The target was a DUF2946 domain-containing protein from Betaproteobacteria, with the sequence: MDAAVVAGMAKWPNVPAVYGWLRLDARGQWWLREERLEHAVMAEFFNRNYSRDAHGRYYVQNGPQKVYVALDKAPFVARLEGEGWRTVPYTEDDRSRTIYLTPGGELYLEIGGELALVDDRDLPAICSAFPADWDGSSTRLPASLKVAGQVLPLVVIEPAALLARYGVDCHPAAR

The starting design was a 65-residue minibinder: MKKFKSVDEVVDYAVEEGEKNPELYPAFLEEVIAFAEKLKKEGKFTEEDKTALAQFKAFVYMENQ

Predicted complex (target, then binder):
Amino acid sequence: MDAAVVAGMAKWPNVPAVYGWLRLDARGQWWLREERLEHAVMAEFFNRNYSRDAHGRYYVQNGPQKVYVALDKAPFVARLEGEGWRTVPYTEDDRSRTIYLTPGGELYLEIGGELALVDDRDLPAICSAFPADWDGSSTRLPASLKVAGQVLPLVVIEPAALLARYGVDCHPAAR
Amino acid sequence: MKKFKSVDEVVDYAVEEGEKNPELYPAFLEEVIAFAEKLKKEGKFTEEDKTALAQFKAFVYMENQ
């Protein structure tokens, strides 16, 4: 193996992980050094190269480097699209399983084994599936909802308990 | 010989090519900077160009830490 090739490989395998540069907001928008990322090609790169580690920390992989992501609410954000859901970043599996309601009126979805926040722009369309007298509190709620062509269990849960259930670390830091 | 009209176009190209070859990102950053300086000299450097340059610098820096 040529010395130049060995030197190049050695240079890349030791790239440290990065923290504090990327954030994903509650509408699935990327923020780079606290400015909203406006370049579609960069955003698409982040959406395609998104993963998690064994400790529930989410990151973007670029070559040898892991760039860890701060999360405003959840590791994924879901939008209604016809008879289904679209997430940003992307999941491999689009199968939805449970809807979660927080006391603050937020909706979350388990989709593809991942935790997604339902984008607040879609909440009015979903609210029609709740009882007409629902006020956002723990009144008498249905055990399930029909949303996006599926009947899914509805579970009331605190945000912190929900993040813990899915093992999500919203504020990854160097250890 | 590529013809670009904005920093956004140079950055789009750089991200697409750099995904294939991440070791080239520092060289692409030099190209984006040179193009931005050309636009400044021509009086054509916009606020959008400034944002694109700043975001690409941050993108390259985070990848080389």

The site centred on a target helix bearing Val41, Met42, Phe45 and Phe46, whose nonpolar surface continued across Trp21, Leu22, Leu32 and Val67, with His39, Arg48 and Asn62 offering polar groups. The binder met this surface mainly through its first and third helices. All structures and binding outcomes described here were computed, and none was measured. Each mutant was made from, and compared with, the best design so far.

The first change, E19D in helix 1 of the binder, lowered predicted affinity. Binder Glu19 had rested against target Phe45 and formed a salt bridge with target Arg48, whereas the mutant could not be placed reliably. Aspartate keeps the charge but is one methylene shorter, which suggests that reach mattered here.

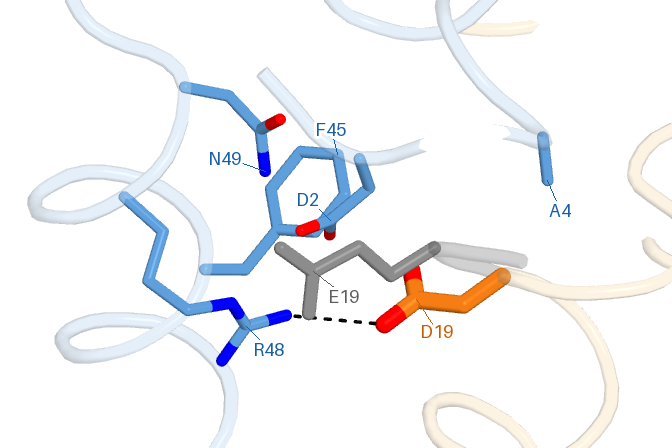
E19D is shown with the old side chain in gray, the new one in orange and target residues, including Phe45, Arg48 and Asn49, in blue. The close-ups each come from a single predicted structure, whose polar contacts are dashed; the discussion ignores those that don't recur across predictions.

With E19K, the modelled interaction became much weaker. No dependable binding mode emerged, but lysine would put a positive charge beside target Arg48, replacing attraction with repulsion. This may explain why reversing the charge cost more than shortening the side chain. The binder kept Glu19.

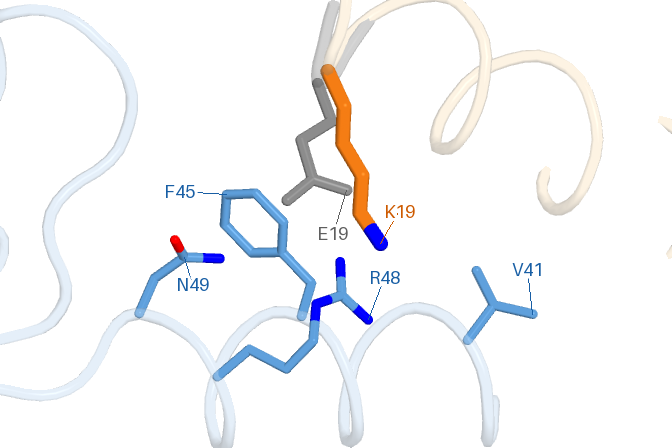
E19K is overlaid on the earlier design's pose, near target Phe45, Arg48 and Asn49.

The paired changes E23K and F59P were predicted to diminish binding. Binder Glu23, in helix 2, had only grazed target Trp12, while binder Phe59, in helix 3, had sat against target Met42, Phe45 and Phe46. The mutant's placement was uncertain. Proline removes the aromatic ring and tends to disrupt a helix, making it the likelier cause, although the changes were not separated.

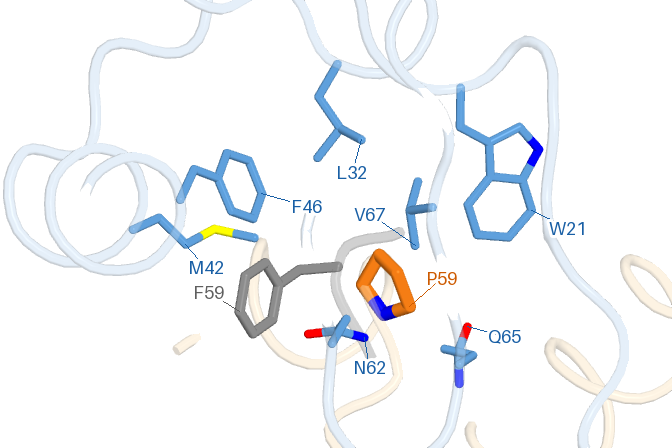
F59P is shown among target Leu32, Met42, Phe46 and Asn62.

The modelled interface deteriorated with M62F, in helix 3. Binder Met62 had nestled among target Trp21, Leu22, Phe46 and Val67, and no convincing arrangement was found for its replacement. Both side chains are hydrophobic, so shape was probably responsible: a rigid ring cannot bend into an irregular hollow as methionine can.

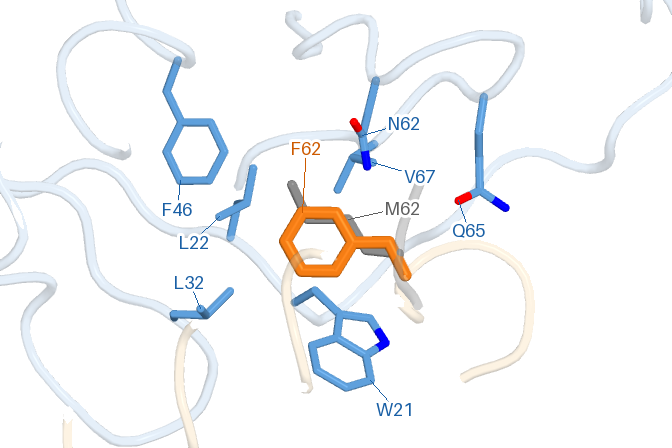
M62F appears with target Trp21, Leu22, Phe46 and Val67.

For F59Y, the predicted effect was strongly negative. The change added only a hydroxyl to the binder ring that had contacted target Met42, Phe45 and Phe46, yet the complex was no longer well defined. A polar group is costly to bury in such nonpolar surroundings, and it may also have crowded them.

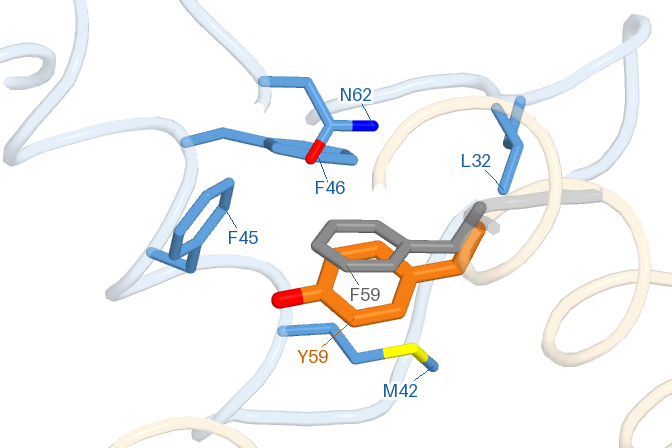
F59Y is drawn beside target Met42, Phe45, Phe46 and Asn62.

Combining V11T with E19D gave a much lower predicted affinity. In helix 1, binder Val11 had leaned on target His39, and binder Glu19 had engaged target Phase45-adjacent Arg48 as well as Phe45 itself; the mutant had no reliable placement. The loss exceeded that of E19D alone, implying a further cost from threonine, which resembles valine in shape but trades a methyl for a hydroxyl.

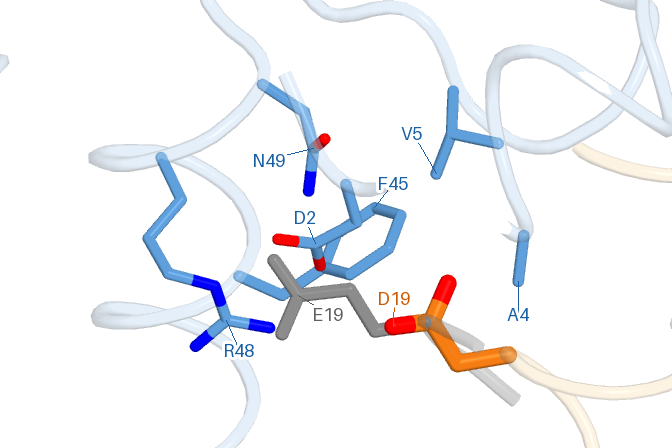
The E19D change of this pair is shown near target Phe45, Arg48 and Asn49.

M62V weakened the modelled interaction. Its bound geometry remained unresolved, but valine is probably too short to span target Trp21, Leu22, Phe46 and Val67 as binder Met62 had, and its branched side chain is less suited to a helix. As with phenylalanine, hydrophobicity alone seemed insufficient. The starting design remained the best so far.

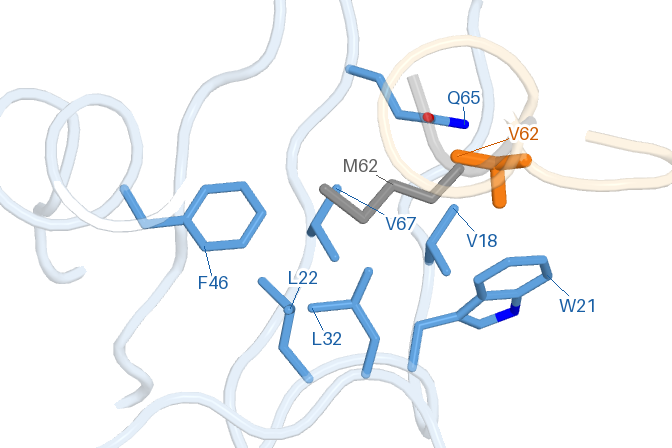
M62V is seen with target Trp21, Leu22, Leu32, Phe46 and Val67.

D12G, in helix 1, was predicted to boost binding greatly. Binder Asp12 had pressed against target Val41, whereas glycine only brushed target His39 and Val41, and binder Val15 gained a contact with target Phe45. Removing a carboxylate from beside a hydrophobic side chain may have avoided the cost of stripping away its water and let the helix settle closer. D12G was carried forward.

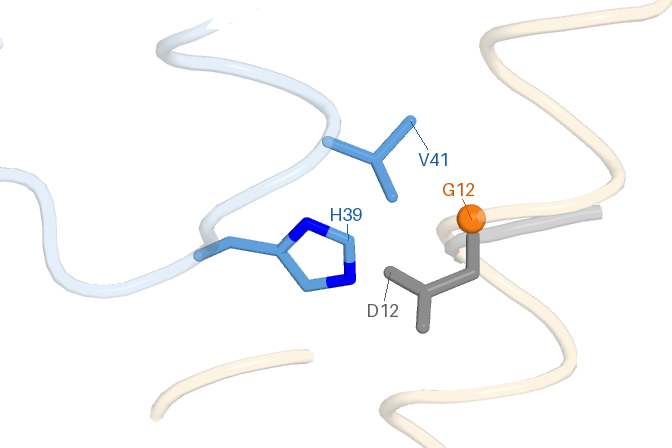
D12G is shown opposite target His39 and Val41.

Together, L29G and Q55N made the modelled interaction far weaker. Binder Gln55, in helix 3, had lain against target Leu37 and hydrogen-bonded to the backbone of target Arg36, Glu38 and His39, while binder Leu29, in helix 2, had no consistent target contact. The mutant could not be positioned with confidence. Asparagine may have fallen short of the target loop, and glycine may have destabilized the binder's fold, but their shares of the loss were unknown.

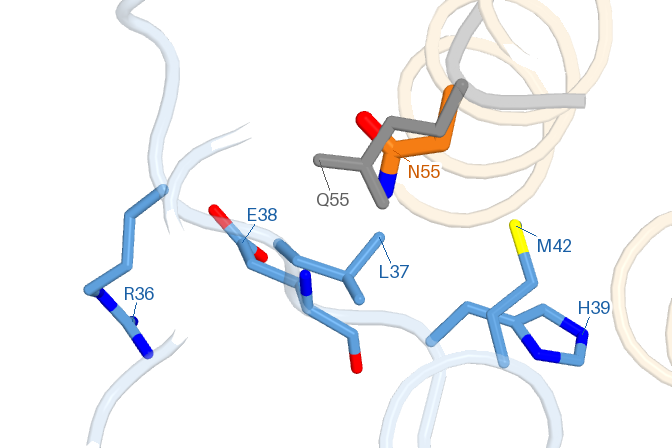
Q55N is superimposed on the earlier design's pose, alongside target Arg36, Leu37, Glu38 and His39.

Q65M, at the binder's C terminus, left predicted affinity about the same. The glutamine had contacted target Val18 and Trp21, whereas methionine lay against target Arg33. Among other shifts, binder Asn64 gained a hydrogen bond to the backbone of target Ala17, while binder Tyr61 lost contact with target Trp21 and binder Met62 with target Leu22. Gains and losses apparently balanced, and the change was not kept.

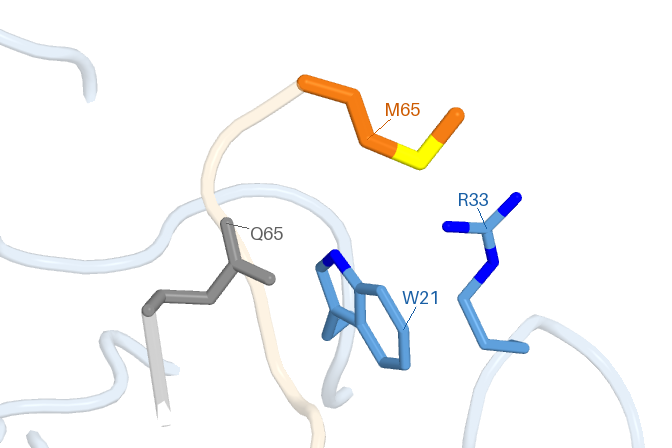
Q65M is shown near target Trp21 and Arg33, with the old binder laid onto the new pose.

With Y61E, in helix 3, the modelled interface improved markedly. Binder Tyr61 had rested on target Trp21; glutamate preserved that contact and added a salt bridge to target Arg33. Binder Phe56 also met target Met42, and the backbone of binder Met62 hydrogen-bonded to target Gln65. Glutamate seemed to suit this mixed surface because its methylenes could lie against the indole while its carboxylate reached the arginine. Y61E joined D12G in the best design so far.

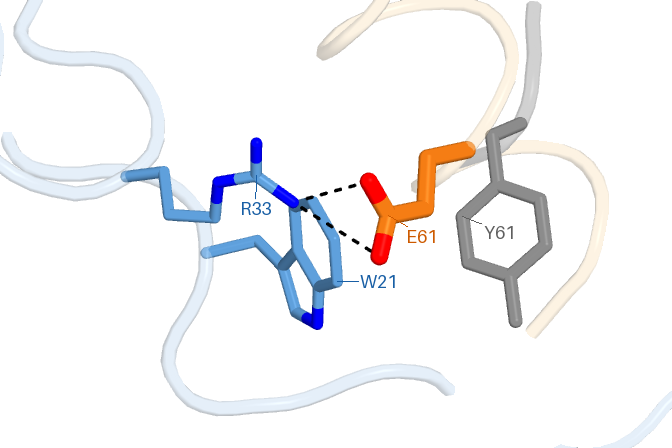
Y61E appears beside target Trp21 and Arg33.

Predicted affinity fell sharply with M62W. Binder Met62 had fitted among target Trp21, Leu22, Phe46 and Val67, but tryptophan made only glancing contact with target Val18 and Gln65. Binder Glu61 also lost its contact with target Trp21, and binder Gln55 its hydrogen bond to the backbone of target His39. The indole was probably too large for the hollow and disturbed the seating of helix 3, so methionine stayed.

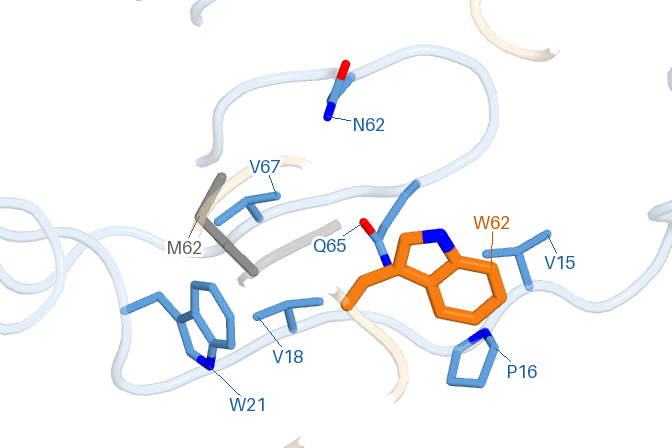
M62W is drawn with target Val18, Trp21, Gln65 and Val67.

The predicted effect of D8H, in helix 1, was neutral. The binder's backbone at this position hydrogen-bonded to target His39 both before and after, and the new ring also leaned on that residue. Binder Thr51 gained contact with target Glu38, and binder Gln55 with target Met42. These additions brought no evident benefit, and the change was set aside.

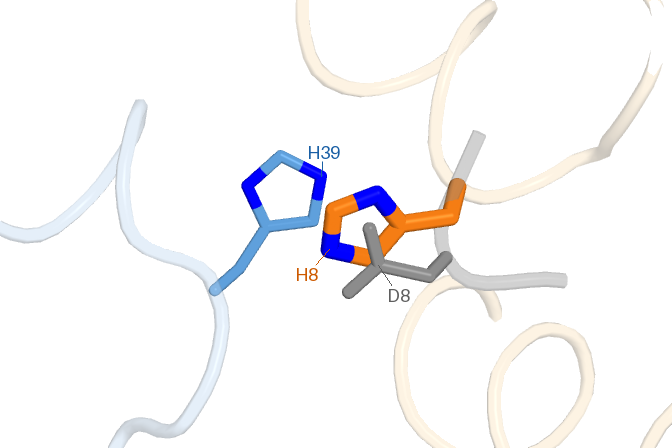
D8H is shown next to target His39.

D8S left the modelled interaction essentially unchanged. Serine kept the backbone hydrogen bond to target His39 and added one through its hydroxyl, while binder Glu23 formed a salt bridge with target Lys11. The position may have been tolerant because aspartate, histidine and serine could all supply the same backbone contact. The binder retained Asp8.

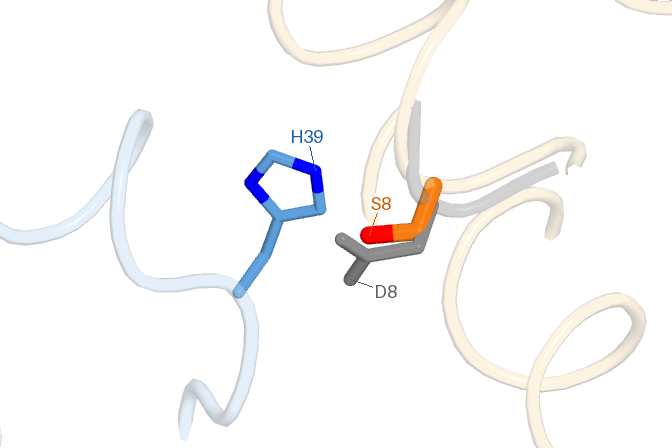
D8S is pictured with target His39.

F59Y, now made in the design carrying D12G and Y61E, was predicted to diminish binding severely. The tyrosine still touched target Met42 and Phe46 and hydrogen-bonded to target Asn62, but it no longer met target Phe45. In helix 1, binder Val15, Glu16 and Glu19 lost contacts with target Met42, Val41 and Asn49, respectively. Accommodating the hydroxyl apparently cost more in packing than its hydrogen bond returned, consistent with the earlier F59Y mutant.

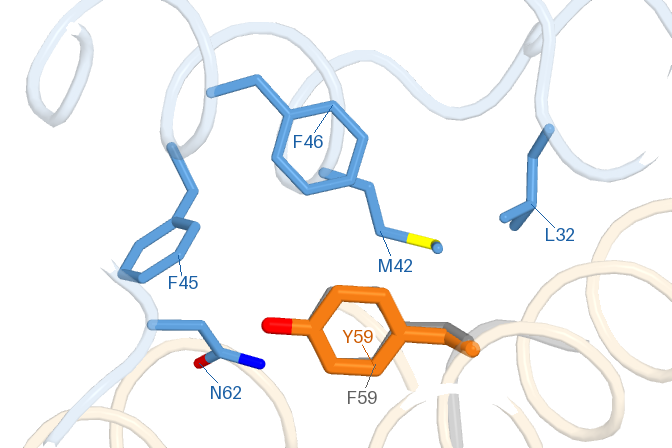
F59Y is shown in this background with target Met42, Phe45, Phe46 and Asn62.

K20E made no appreciable difference to predicted affinity. Binder Lys20, in helix 1, had only skimmed target Ala4, and glutamate found no lasting partner. In contrast to the neighbouring binder Glu19, this residue seemed too peripheral for its charge to matter, and the change was not adopted.

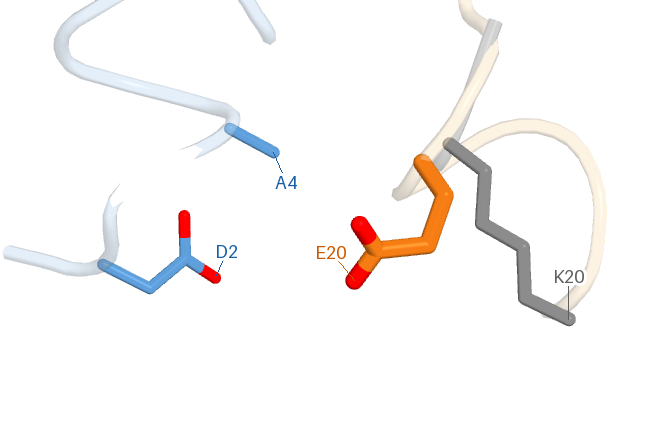
K20E is seen near target Asp2 and Ala4.

The modelled interaction became stronger with Y25F and E63V together. In helix 2, binder residue 25 just reached target Asn62 with either ring. In helix 3, binder Val63 gave up the glutamate's hydrogen bond to target Asn62 but kept its backbone bond to target Gln65. Binder Pro22 gained contacts with target Trp12 and Asn62, and binder Val11 with target Met42, although binder Phe56 parted from target Met42 and binder Met62 from target Phe46 and Gln65. Shedding polar groups near target Asn62 may have eased packing there, but neither change could be credited alone. Both were carried forward.

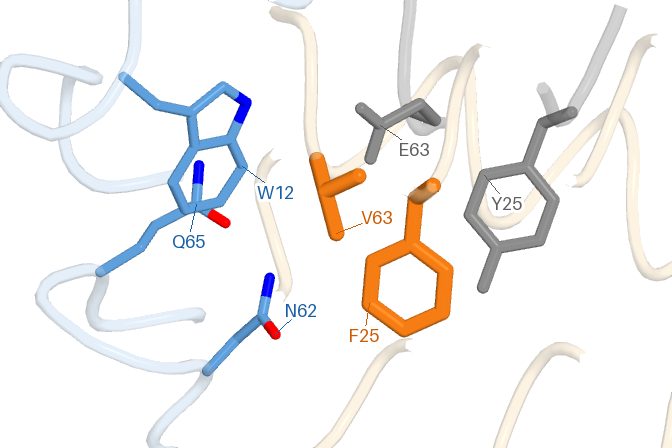
E63V and Y25F are shown with target Trp12, Asn62 and Gln65.

V11S with G12H had a negative predicted effect. Binder Val11 had contacted target His39 and Met42; serine touched and hydrogen-bonded to the former but lost the latter. Binder His12 pressed on target His39 and Val41, which glycine had scarcely reached, and binder Asp8 lost its hydrogen bonds to target His39. Although the changes were not separated, the result agreed with earlier signs that binder position 11 preferred a nonpolar side chain and position 12 very little bulk. Neither was kept.

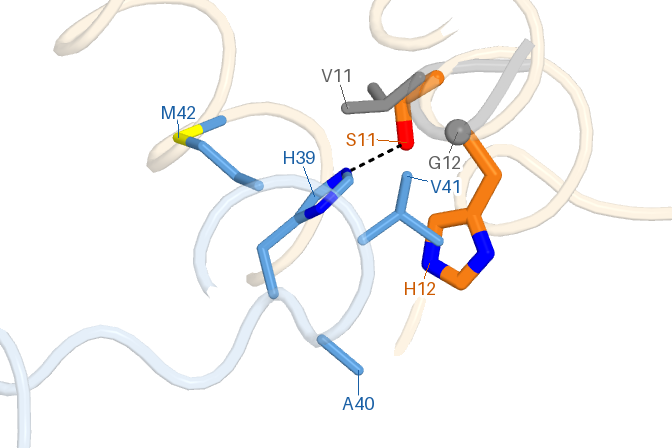
V11S and G12H appear opposite target His39, Val41 and Met42.

Pairing D8S with V63N lowered predicted affinity. Binder Ser8 maintained the hydrogen bonds to target His39, while binder Asn63 bonded to target Asn62 and lost the backbone bond to target Gln65. Binder Pro22 and Glu30 came away from target Trp12 and Val5, respectively, although binder Glu23 paired with target Lys11 and binder Met62 regained target Phe46. Since D8S alone had been neutral in an earlier background, the return of a polar side chain at binder position 63 was the more plausible cause.

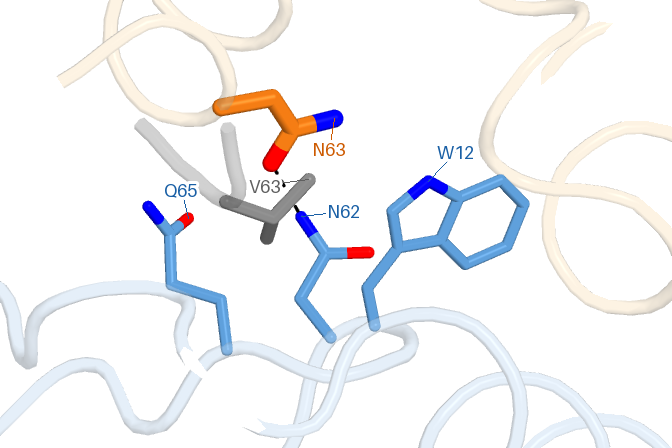
The V63N change of this pair is drawn with target Trp12, Asn62 and Gln65.

The best design overall carried D12G, Y25F, Y61E and E63V, and its predicted affinity was far higher than that of the starting design. Its sequence was: MKKFKSVDEVVGYAVEEGEKNPELFPAFLEEVIAFAEKLKKEGKFTEEDKTALAQFKAFVEMVNQ

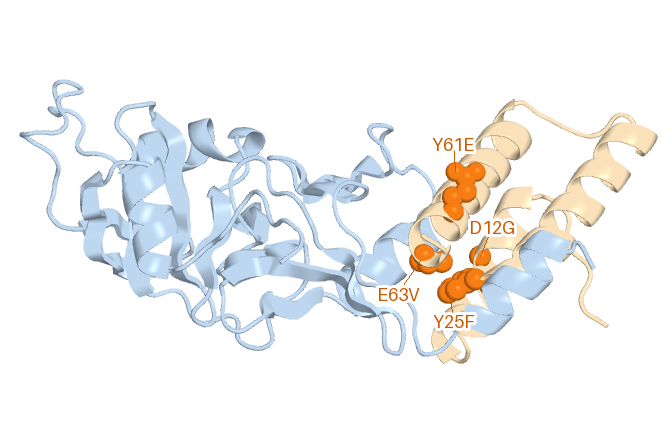
The whole final complex is shown with the target in pale blue, the binder in pale orange and the side chains that differ from the start as orange spheres.

Taken together, the predictions favored a closely fitted hydrophobic centre on helix 3 of the binder, with Phe59 against target Met42, Phe45 and Phe46, and a flexible Met62 among target Trp21, Leu22, Leu32 and Val67. Around it, they favored polar side chains long enough to reach their partners: binder Glu19 for target Arg48, binder Glu61 for target Arg33 and, less certainly, binder Gln55 for the target backbone from Arg36 to His39. Helix 1 fared best with glycine at position 12 and valine at position 11, alongside Val15, which lay on the target helix. Nonpolar residues at binder positions 25 and 63 were favored as a pair, while positions 8, 20 and 65 tolerated the single changes tried.

The predictions argued against tyrosine, and probably proline, at binder position 59, an aromatic ring or valine at 62, a shorter or positively charged residue at 19, and aspartate at 12. Paired changes also cast doubt on polar residues at 11 and 63 and on bulk at 12. Throughout, an added hydrogen bond or contact was no guarantee of stronger predicted binding, particularly when it came at the expense of nonpolar packing.